Varying an antibody Fv against the small ubiquitin-related modifier

The surface that this antibody Fv covers on the small ubiquitin-related modifier (SUMO) consists mostly of β-strands and their neighbouring loops. Exposed leucine, valine and tyrosine side chains lie there among arginines and acidic residues.

Target sequence: MADDQKPDAGDAGSEYIKLKVVGQDSNEIHFRVKMTTQMGKLKKSYSERVGVPVTSLRFLFDGRRINDDETPKQLEMENDDVIEVYQEQTGGN

Starting binder: VH: EVTLKESGPALVKPTQTLTLTCTFSGFSLSAAGMILGWIRQPPGKALEWLANIDRKDRKYYNPSLKNRLTISKDTSKNQVVLTMTNMDPVDTATYYCARRALPFSYVWGQGTMVTVSS VL: DIQMTQSPSSLSASVGDRVTITCLASEDINVIPAWYQQKPGKAPKLLIYAAYNLASGVPSRFSGSGSGTDYTLTISSLQPEDFATYYCQQFFSLLWTFGGGTKVEIK

Modelled complex:
């Protein structure tokens, strides 16, 4: 019984799911992520795609802010679930 | 076009159970981000949320009324149903069905007035 | 659970006045509230979403501001059609929570 061969693939064999990230202008960017992907990676990828700092963006799922360390599994996300993105109010109000 | 229409009795006697149906068209109950809810408003008073149901059949209830409320959906009929037990005259209100969808599409039914009296 | 407290509960104003309505959340909320307008006998109509953003077709005299627990709806120059009741609303973890409402009446 060899116990020093740990399962290297923390990969749960999980399938990818498609998440729809919708900005205030109704534009959608679609991401395919594993159920174990930390959402901070999605946030960073989105911010790079749209050319704004990630710290100026708020990402919401089911009316809750998404924390960087959360995963689609923990958030109980499914294929075609929607993430809402809002920019912070900037400048003169 | 998205529409919501509430239906049910206009008059209910105290202690009876109220059943309200929200019939909708123009969207799918399985649409991403879809939430249907019930809100009531007693005459001259504030809006009070009652219950929500989402596309995953998760159900959420106003804690102060939780023991009296049941929400369900019937995909084949495009309906969401609210049941409220042990009606009392203080429950007299206009009852609204409403939908939240993305991006920020909120649609309300016209409301149905329910009077609870002997 | 989050409570929303609106103030004032009512106010009187004249056409052309600047009107401000405040909504106080019981906790620092991670989700920014919506604002609704309701006229007698009608369902509420969305004005502002995510604290700051005008809903489609809403006149630019309406604006939203605030952060943390304190949020404000402003009407920069009140018009005759703006006499109504206004509600703030929070959507958090699939729950809807409404403020108590603010009735705006003609002076």
């Amino acid at each position: 019984m060899a116990d020093d061969q740990k399962p290297d693939a923390g990969d749960a064999g999980s399938e990818y799911i498609k998440l729809k990230v919708v900005g205030q202008d109704s534009n959608e960017i679609h991401f395919r992520v594993k159920m174990t992907t930390q959402m901070g990676k999605l946030k960073k990828s989105y911010s790079e795609r749209v050319g704004v700092p990630v710290t100026s963006l708020r990402f919401l799922f089911d009316g809750r802010r998404i924390n960087d360390d959360e995963t689609p599994k923990q958030l109980e996300m499914e294929n075609d679930d929607v993430i809402e993105v809002y920019q912070e109010q900037t400048g003169g109000n | 076009e998205v529409t919501l229409k509430e239906s049910g009795p206009a008059l209910v006697k105290p202690t009876q159970t109220l059943t309200l149906t929200c019939t909708f068209s123009g969207f799918s109950l399985s649409a991403a981000g879809m939430i249907l809810g019930w809100i009531r408003q007693p005459p001259g008073k504030a809006l009070e949320w009652l219950a929500n149901i989402d596309r995953k059949d998760r159900k959420y209830y106003n804690p102060s009324l939780k023991n009296r409320l049941t929400i369900s959906k019937d995909t084949s009929k495009n309906q969401v149903v609210l049941t409220m037990t042990n009606m009392d005259p203080v429950d007299t209100a206009t009852y609204y069905c409403a939908r939240r969808a993305l991006p920020f599409s909120y649609v309300w039914g016209q409301g149905t007035m329910v009077t609870v009296s002997s | 659970d989050i409570q929303m407290t609106q103030s004032p509960s009512s106010l009187s104003a004249s056409v052309g006045d600047r009107v401000t309505i405040t909504c106080l959340a019981s906790e620092d909320i991670n989700v920014i509230p919506a604002w609704y307008q309701q006229k007698p006998g009608k369902a509420p109509k969305l004005l502002i979403y995510a604290a700051y953003n005008l809903a489609s077709g809403v006149p630019s005299r309406f604006s939203g501001s605030g952060s943390g627990t304190d949020y404000t709806l402003t009407i920069s120059s009140l018009q005759p059609e703006d006499f109504a009741t206004y509600y703030c609303q929070q959507f958090f973890s699939l729950l809807w929570t409404f403020g108590g409402g603010t009735k705006v009446e003609i002076k």

Binder residues carry H: for the heavy chain or L: for the light, target residues have no prefix, and numbering is sequential along each chain. All structures and outcomes here are computed predictions, untested by experiment. Each design is ranked against the template, the best design so far, from which it is made.

The L:V31→G + L:F92→Y variant is predicted to bind about as strongly as the starting template. In CDR-L3, the phenylalanine only grazes R64, whereas tyrosine packs against it and adds a hydrogen bond. L:31, in CDR-L1, makes little contact either way. The new bond brings no evident net benefit, and neither edit is kept.

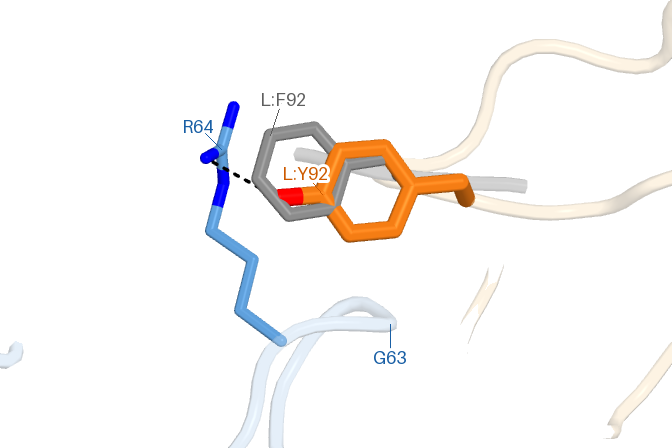
L:F92→Y near G63 and R64, with the old side chain gray, the new one orange and target residues blue. Here and below, any dashes link polar atoms that lie close in one sampled model; the text follows the consensus of the predictions, so the two can differ.

With L:N30→G + L:V31→G + L:I32→L, modelled binding is tighter than the template's. CDR-L1 gives up the asparagine's contact with R65, but the L:G31 backbone bonds to E88, and leucine reaches L60 and Y86 as well as R58. The pose shifts, and H:R55 gains a salt bridge to D62. The glycines may let the loop settle against the strands. This design becomes the template.

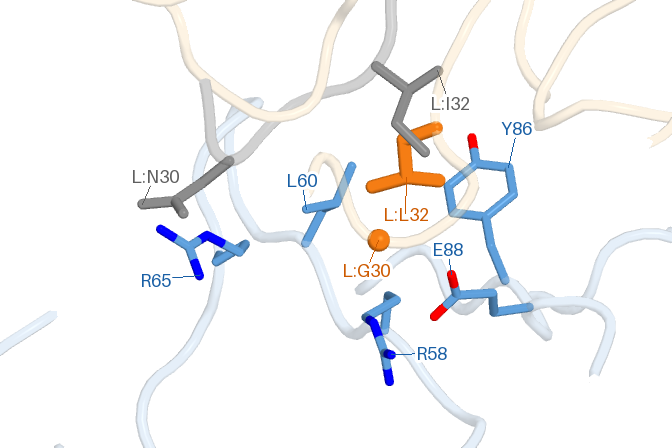
L:I32→L and L:N30→G with R58, L60, R65, Y86 and E88.

L:F92→E + L:L94→V is predicted to weaken binding. The L:F92 ring now rests on R65, and glutamate finds no lasting partner despite its complementary charge. Valine preserves the contact with G63, so the missing ring is the likelier cause.

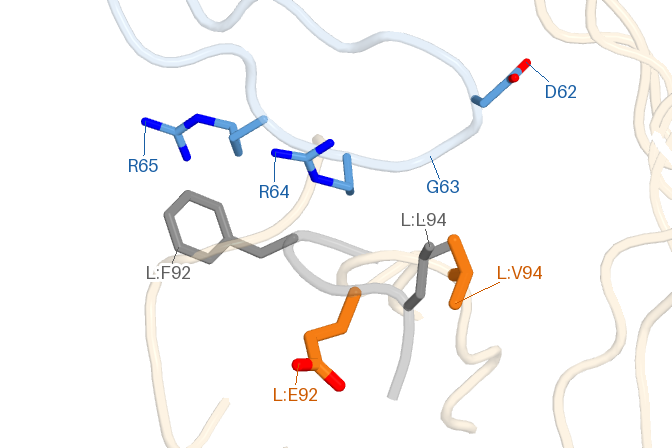
L:L94→V and L:F92→E beside D62, G63, R64 and R65.

For the reversion L:G30→N, predicted affinity falls. Asparagine touches R65 and makes a backbone hydrogen bond to R58, but the pose shifts, parting H:R55 from D62 and H:K56 from the E76 backbone. A local gain seems to cost contacts in the other chain, and glycine stays.

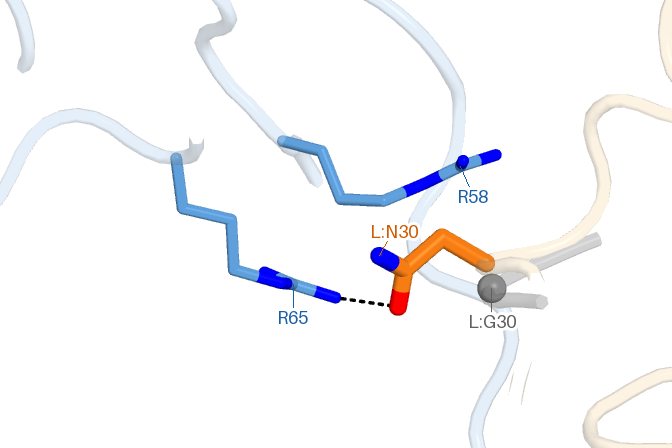
L:G30→N near R58 and R65, with the old binder laid onto the new pose.

Carrying L:G30→A + L:Y52→H + L:F92→Y, the binder is expected to hold the target more weakly than the template does. Alanine meets R58 and the new tyrosine bonds to R65. In CDR-L2, however, the shorter histidine stays against Q89 while losing hydrogen bonds to Q24 and the Q87 backbone, which may outweigh those gains.

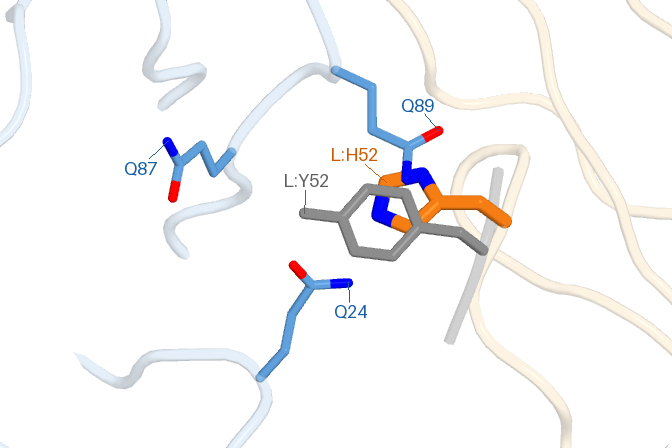
L:Y52→H with Q24, Q87 and Q89.

The L:G31→L variant is predicted to bind less strongly. Leucine reaches Y86, but the backbone bond to E88 disappears, L:Y49 leaves Y86 and L:F91 leaves L60. The added bulk appears to disturb the surrounding packing.

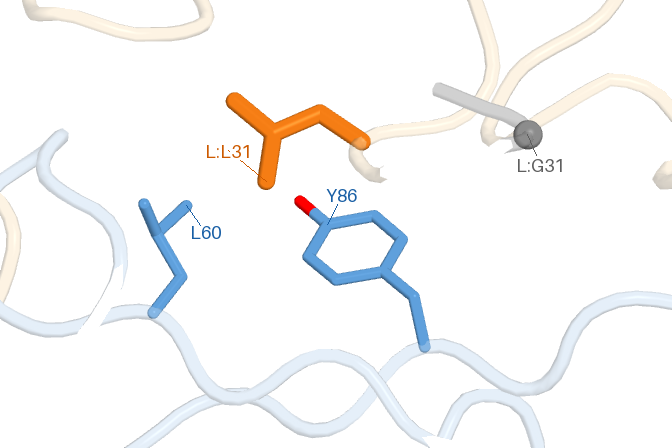
L:G31→L near L60 and Y86, with the old binder laid onto the new pose.

With L:N53→E, computed binding is looser. The CDR-L2 asparagine lies against Q24, which glutamate hardly reaches, and the framework residue L:Y49 again loses Y86. A short, neutral amide seems to fit here better than a longer, charged side chain.

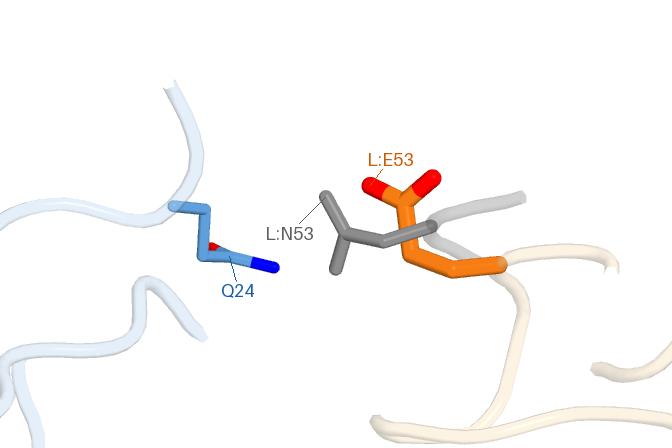
L:N53→E beside Q24.

H:R58→W + L:S93→T is predicted to strengthen binding. In CDR-H2, arginine's salt bridges to D62 and E76 give way to a tryptophan that only brushes E76. In CDR-L3, a faint contact moves from G63 to R65. The contacts do not explain the gain, but both edits pass into the template.

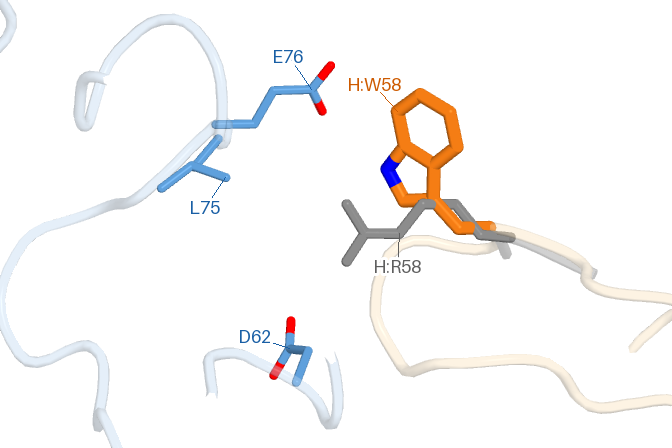
H:R58→W with D62, L75 and E76.

For H:A32→L + H:L102→M + L:F91→M, predicted affinity drops sharply. The heavy-chain replacements keep their partners, V82 for H:32 and both V82 and E84 for H:102. Methionine at L:91 loses the ring's packing on L60, while CDR-L1 loses contacts with E88 and R58. The visible damage is mostly in the light chain, though no single edit can be blamed.

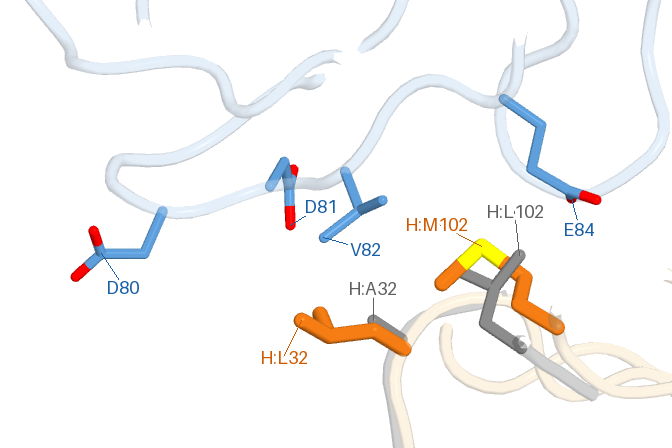
H:L102→M and H:A32→L near D80, D81, V82 and E84.

Carrying H:K56→R + H:R100→N + L:F92→H, the binder is expected to form a far weaker interaction. In the template, these positions pair with E78, pair with E84 and pack against R65, respectively. The variant cannot be placed reliably, so its contacts are unknown. Removing the CDR-H3 charge opposite E84 is one plausible cause.

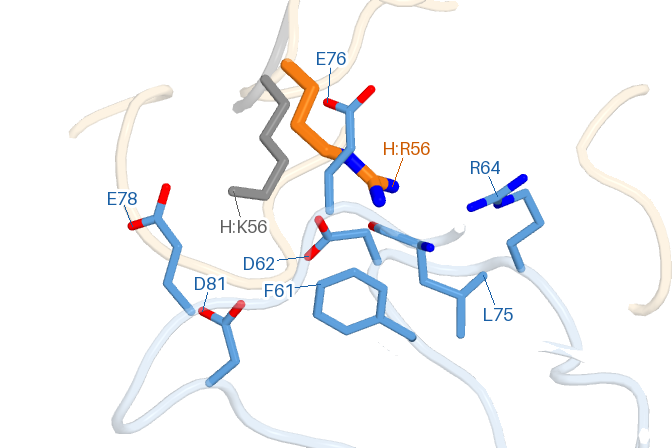
H:K56→R near E76, E78 and D81, with the variant laid onto the template's pose.

The L:Y52→N + L:N53→G variant is predicted to bind less strongly. Asparagine still touches Q89 but lacks tyrosine's bond to the Q87 backbone, and glycine gives up both packing and hydrogen bonding with Q24. The smaller residues apparently cannot reach these loop partners.

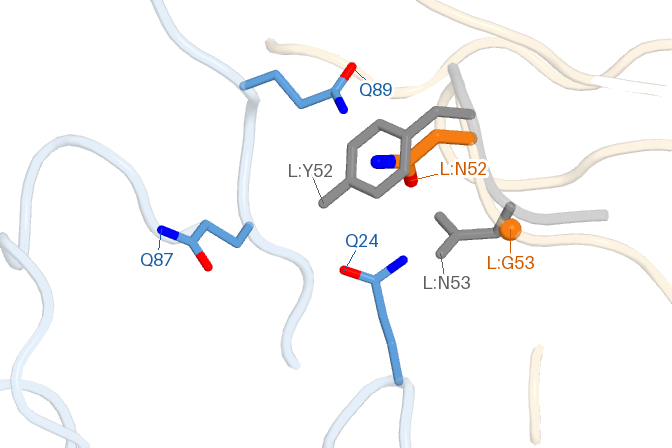
L:Y52→N and L:N53→G with Q24, Q87 and Q89.

With H:A32→L + H:G33→Y + H:R55→Y, modelled binding is much looser. The template sets H:A32 against V82, bonds the H:G33 backbone to D62, and pairs H:R55 with D62 and D81. No dependable pose emerges for the variant. Enlarging CDR-H1 while removing a positive charge may both crowd this acidic patch and leave it unpaired.

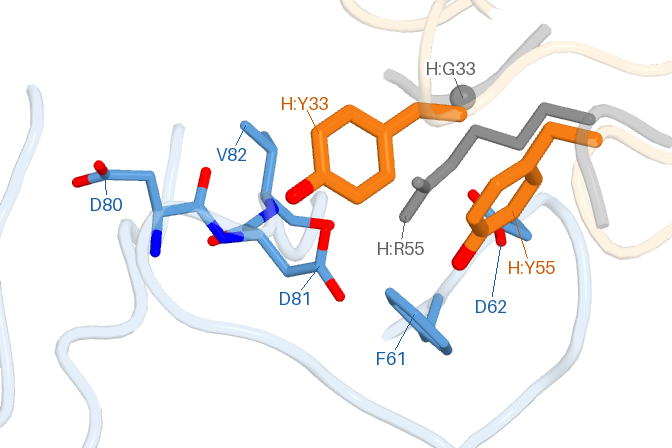
H:G33→Y and H:R55→Y near D62, D81 and V82, with the variant laid onto the template's pose.

H:A32→V + L:L32→Y + L:L94→V is predicted to make binding far weaker. Beforehand, H:A32 touches V82, L:L32 lies against R58 and Y86, and L:L94 covers G63 and R64. Tyrosine may be too large for the leucine's place, but the variant's pose is too uncertain to tell.

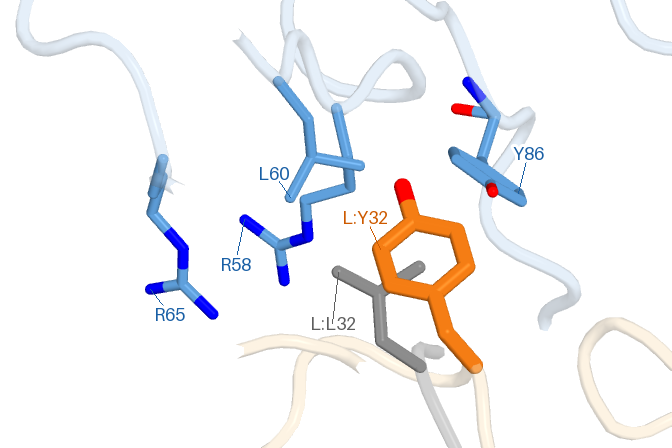
L:L32→Y with R58, L60, R65 and Y86.

For H:F104→I + L:Y49→D + L:F92→I, predicted affinity goes down. H:104 remains at the fringe of E84 and Y86. Aspartate largely gives up tyrosine's packing against Y86, and isoleucine at L:92 touches R65 without the backbone hydrogen bond. Either light-chain loss could contribute.

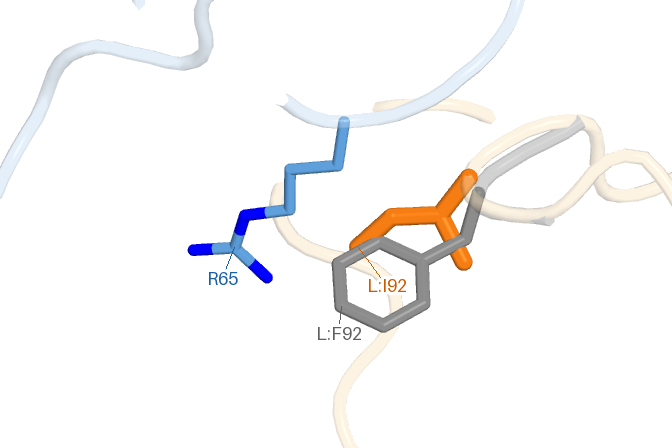
L:F92→I beside R65.

Carrying H:K56→R + H:F104→A, the binder is expected to engage the target far more weakly. Arginine keeps lysine's bonds to E76 and E78 and adds a salt bridge to D81, while alanine loses the ring's marginal contacts. Elsewhere, H:G33 and H:R55 lose their bonds to D62, and L:G30 its bond to R58. The cost may therefore be indirect, and either edit could be responsible.

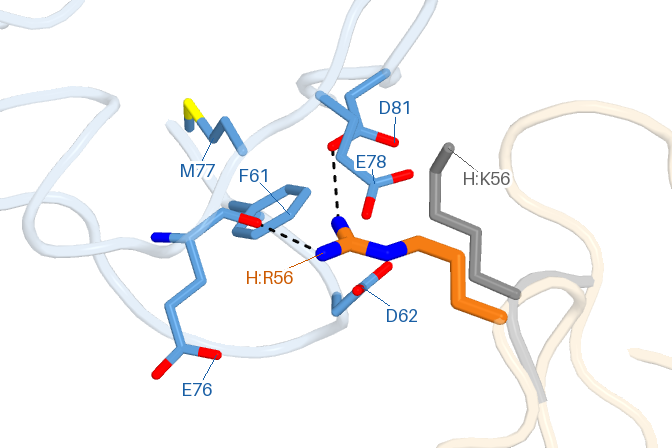
H:K56→R near D62, E76, E78 and D81, with the old binder laid onto the new pose.

The H:W58→R + H:R100→Y + L:L94→N variant is predicted to bind much less strongly. Arginine at H:58 restores salt bridges to D62 and E76, but tyrosine at H:100 trades the E84 salt bridge for contact with G63. Asparagine at L:94 retains only R64. Charge pairs regained in one place do not seem to offset the losses elsewhere.

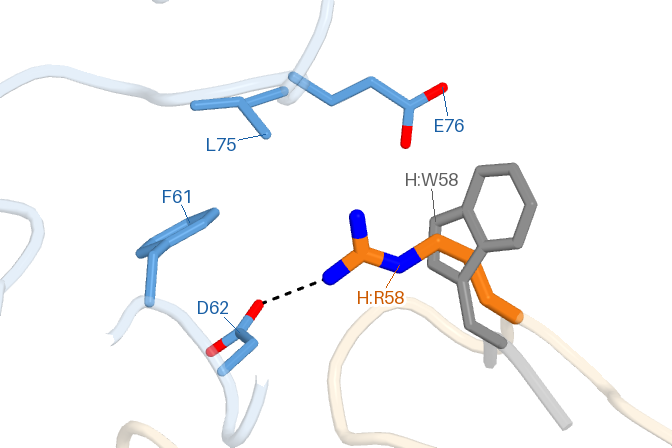
H:W58→R with F61, D62, L75 and E76.

With L:P33→L, computed binding is tighter than the template's. Neither residue makes sustained contact with the target, but the adjacent L:L32 regains L60 as L:G31 loses its bond to E88. Proline restricts the backbone, so replacing it may let CDR-L1 seat its contacting leucine better. The edit joins the template.

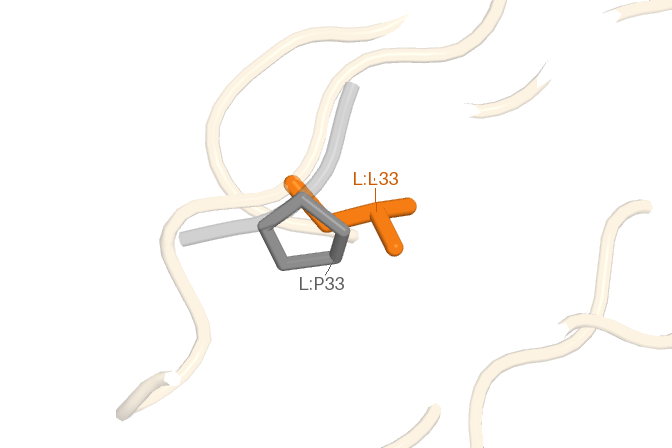
L:P33→L, with no target residue close enough to be drawn.

L:G30→N + L:F92→M is predicted to weaken binding. Asparagine packs against R58 and bonds to R65, and methionine still touches R65. Yet both positions lose their backbone hydrogen bonds, to R58 and R65 respectively, and L:L32 leaves R58. The new contacts appear a poor exchange, and the template stands.

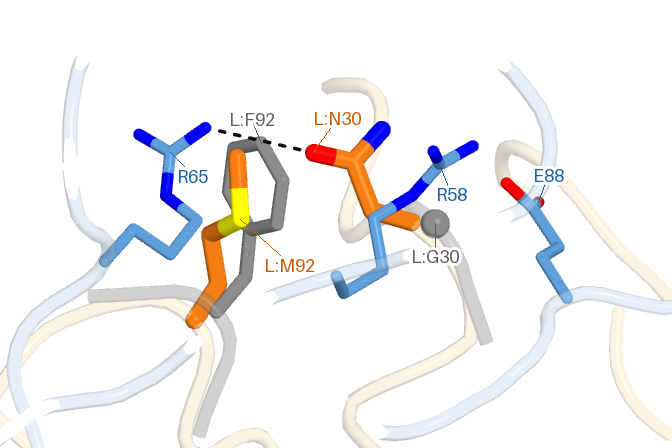
L:G30→N and L:F92→M with R58, R65 and E88.

The best design of the series carries H:R58→W + L:N30→G + L:V31→G + L:I32→L + L:P33→L + L:S93→T. Its predicted binding is far better than that of the start, and its interface is modelled with confidence.

Final binder: VH: EVTLKESGPALVKPTQTLTLTCTFSGFSLSAAGMILGWIRQPPGKALEWLANIDRKDWKYYNPSLKNRLTISKDTSKNQVVLTMTNMDPVDTATYYCARRALPFSYVWGQGTMVTVSS VL: DIQMTQSPSSLSASVGDRVTITCLASEDIGGLLAWYQQKPGKAPKLLIYAAYNLASGVPSRFSGSGSGTDYTLTISSLQPEDFATYYCQQFFTLLWTFGGGTKVEIK

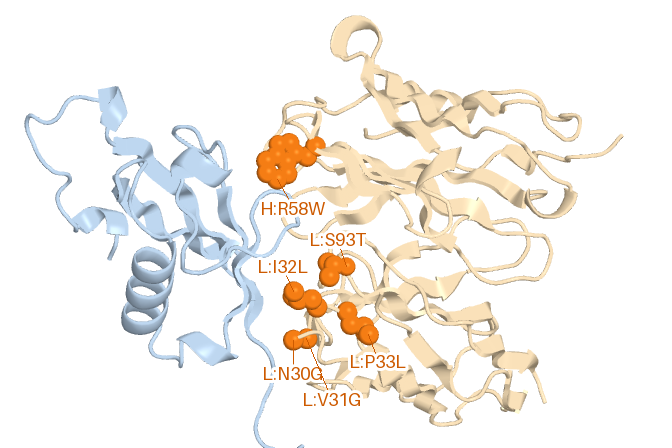
The whole final complex, with the target pale blue, the binder pale orange and side chains that differ from the start as orange spheres.

Over the target's strands, the predictions favor hydrophobic packing by the light chain: leucine at L:32 against R58, L60 and Y86, with aromatic rings at L:49 on Y86 and L:91 on L60. They prefer glycine to asparagine at L:30, glycine to leucine at L:31, and leucine to proline at L:33. Along the target's loops, they favor L:F92 against R65, L:L94 over G63 and R64, and the neutral hydrogen-bonding side chains L:Y52 and L:N53 toward Q87 and Q24.

In the heavy chain, they favor positive charge facing acidic residues, with H:R55 at D62 and D81 and H:R100 at E84. Small residues at H:32 and H:33, lysine at H:56, leucine at H:102 and tryptophan at H:58, which ends up against R64, complete this side, although all the heavy-chain evidence comes from combined edits. The designs predicted to bind worse warn against bulk in CDR-H1, shorter or acidic side chains in CDR-L2, and new local contacts that come at the expense of those with D62 or the packing on the strands.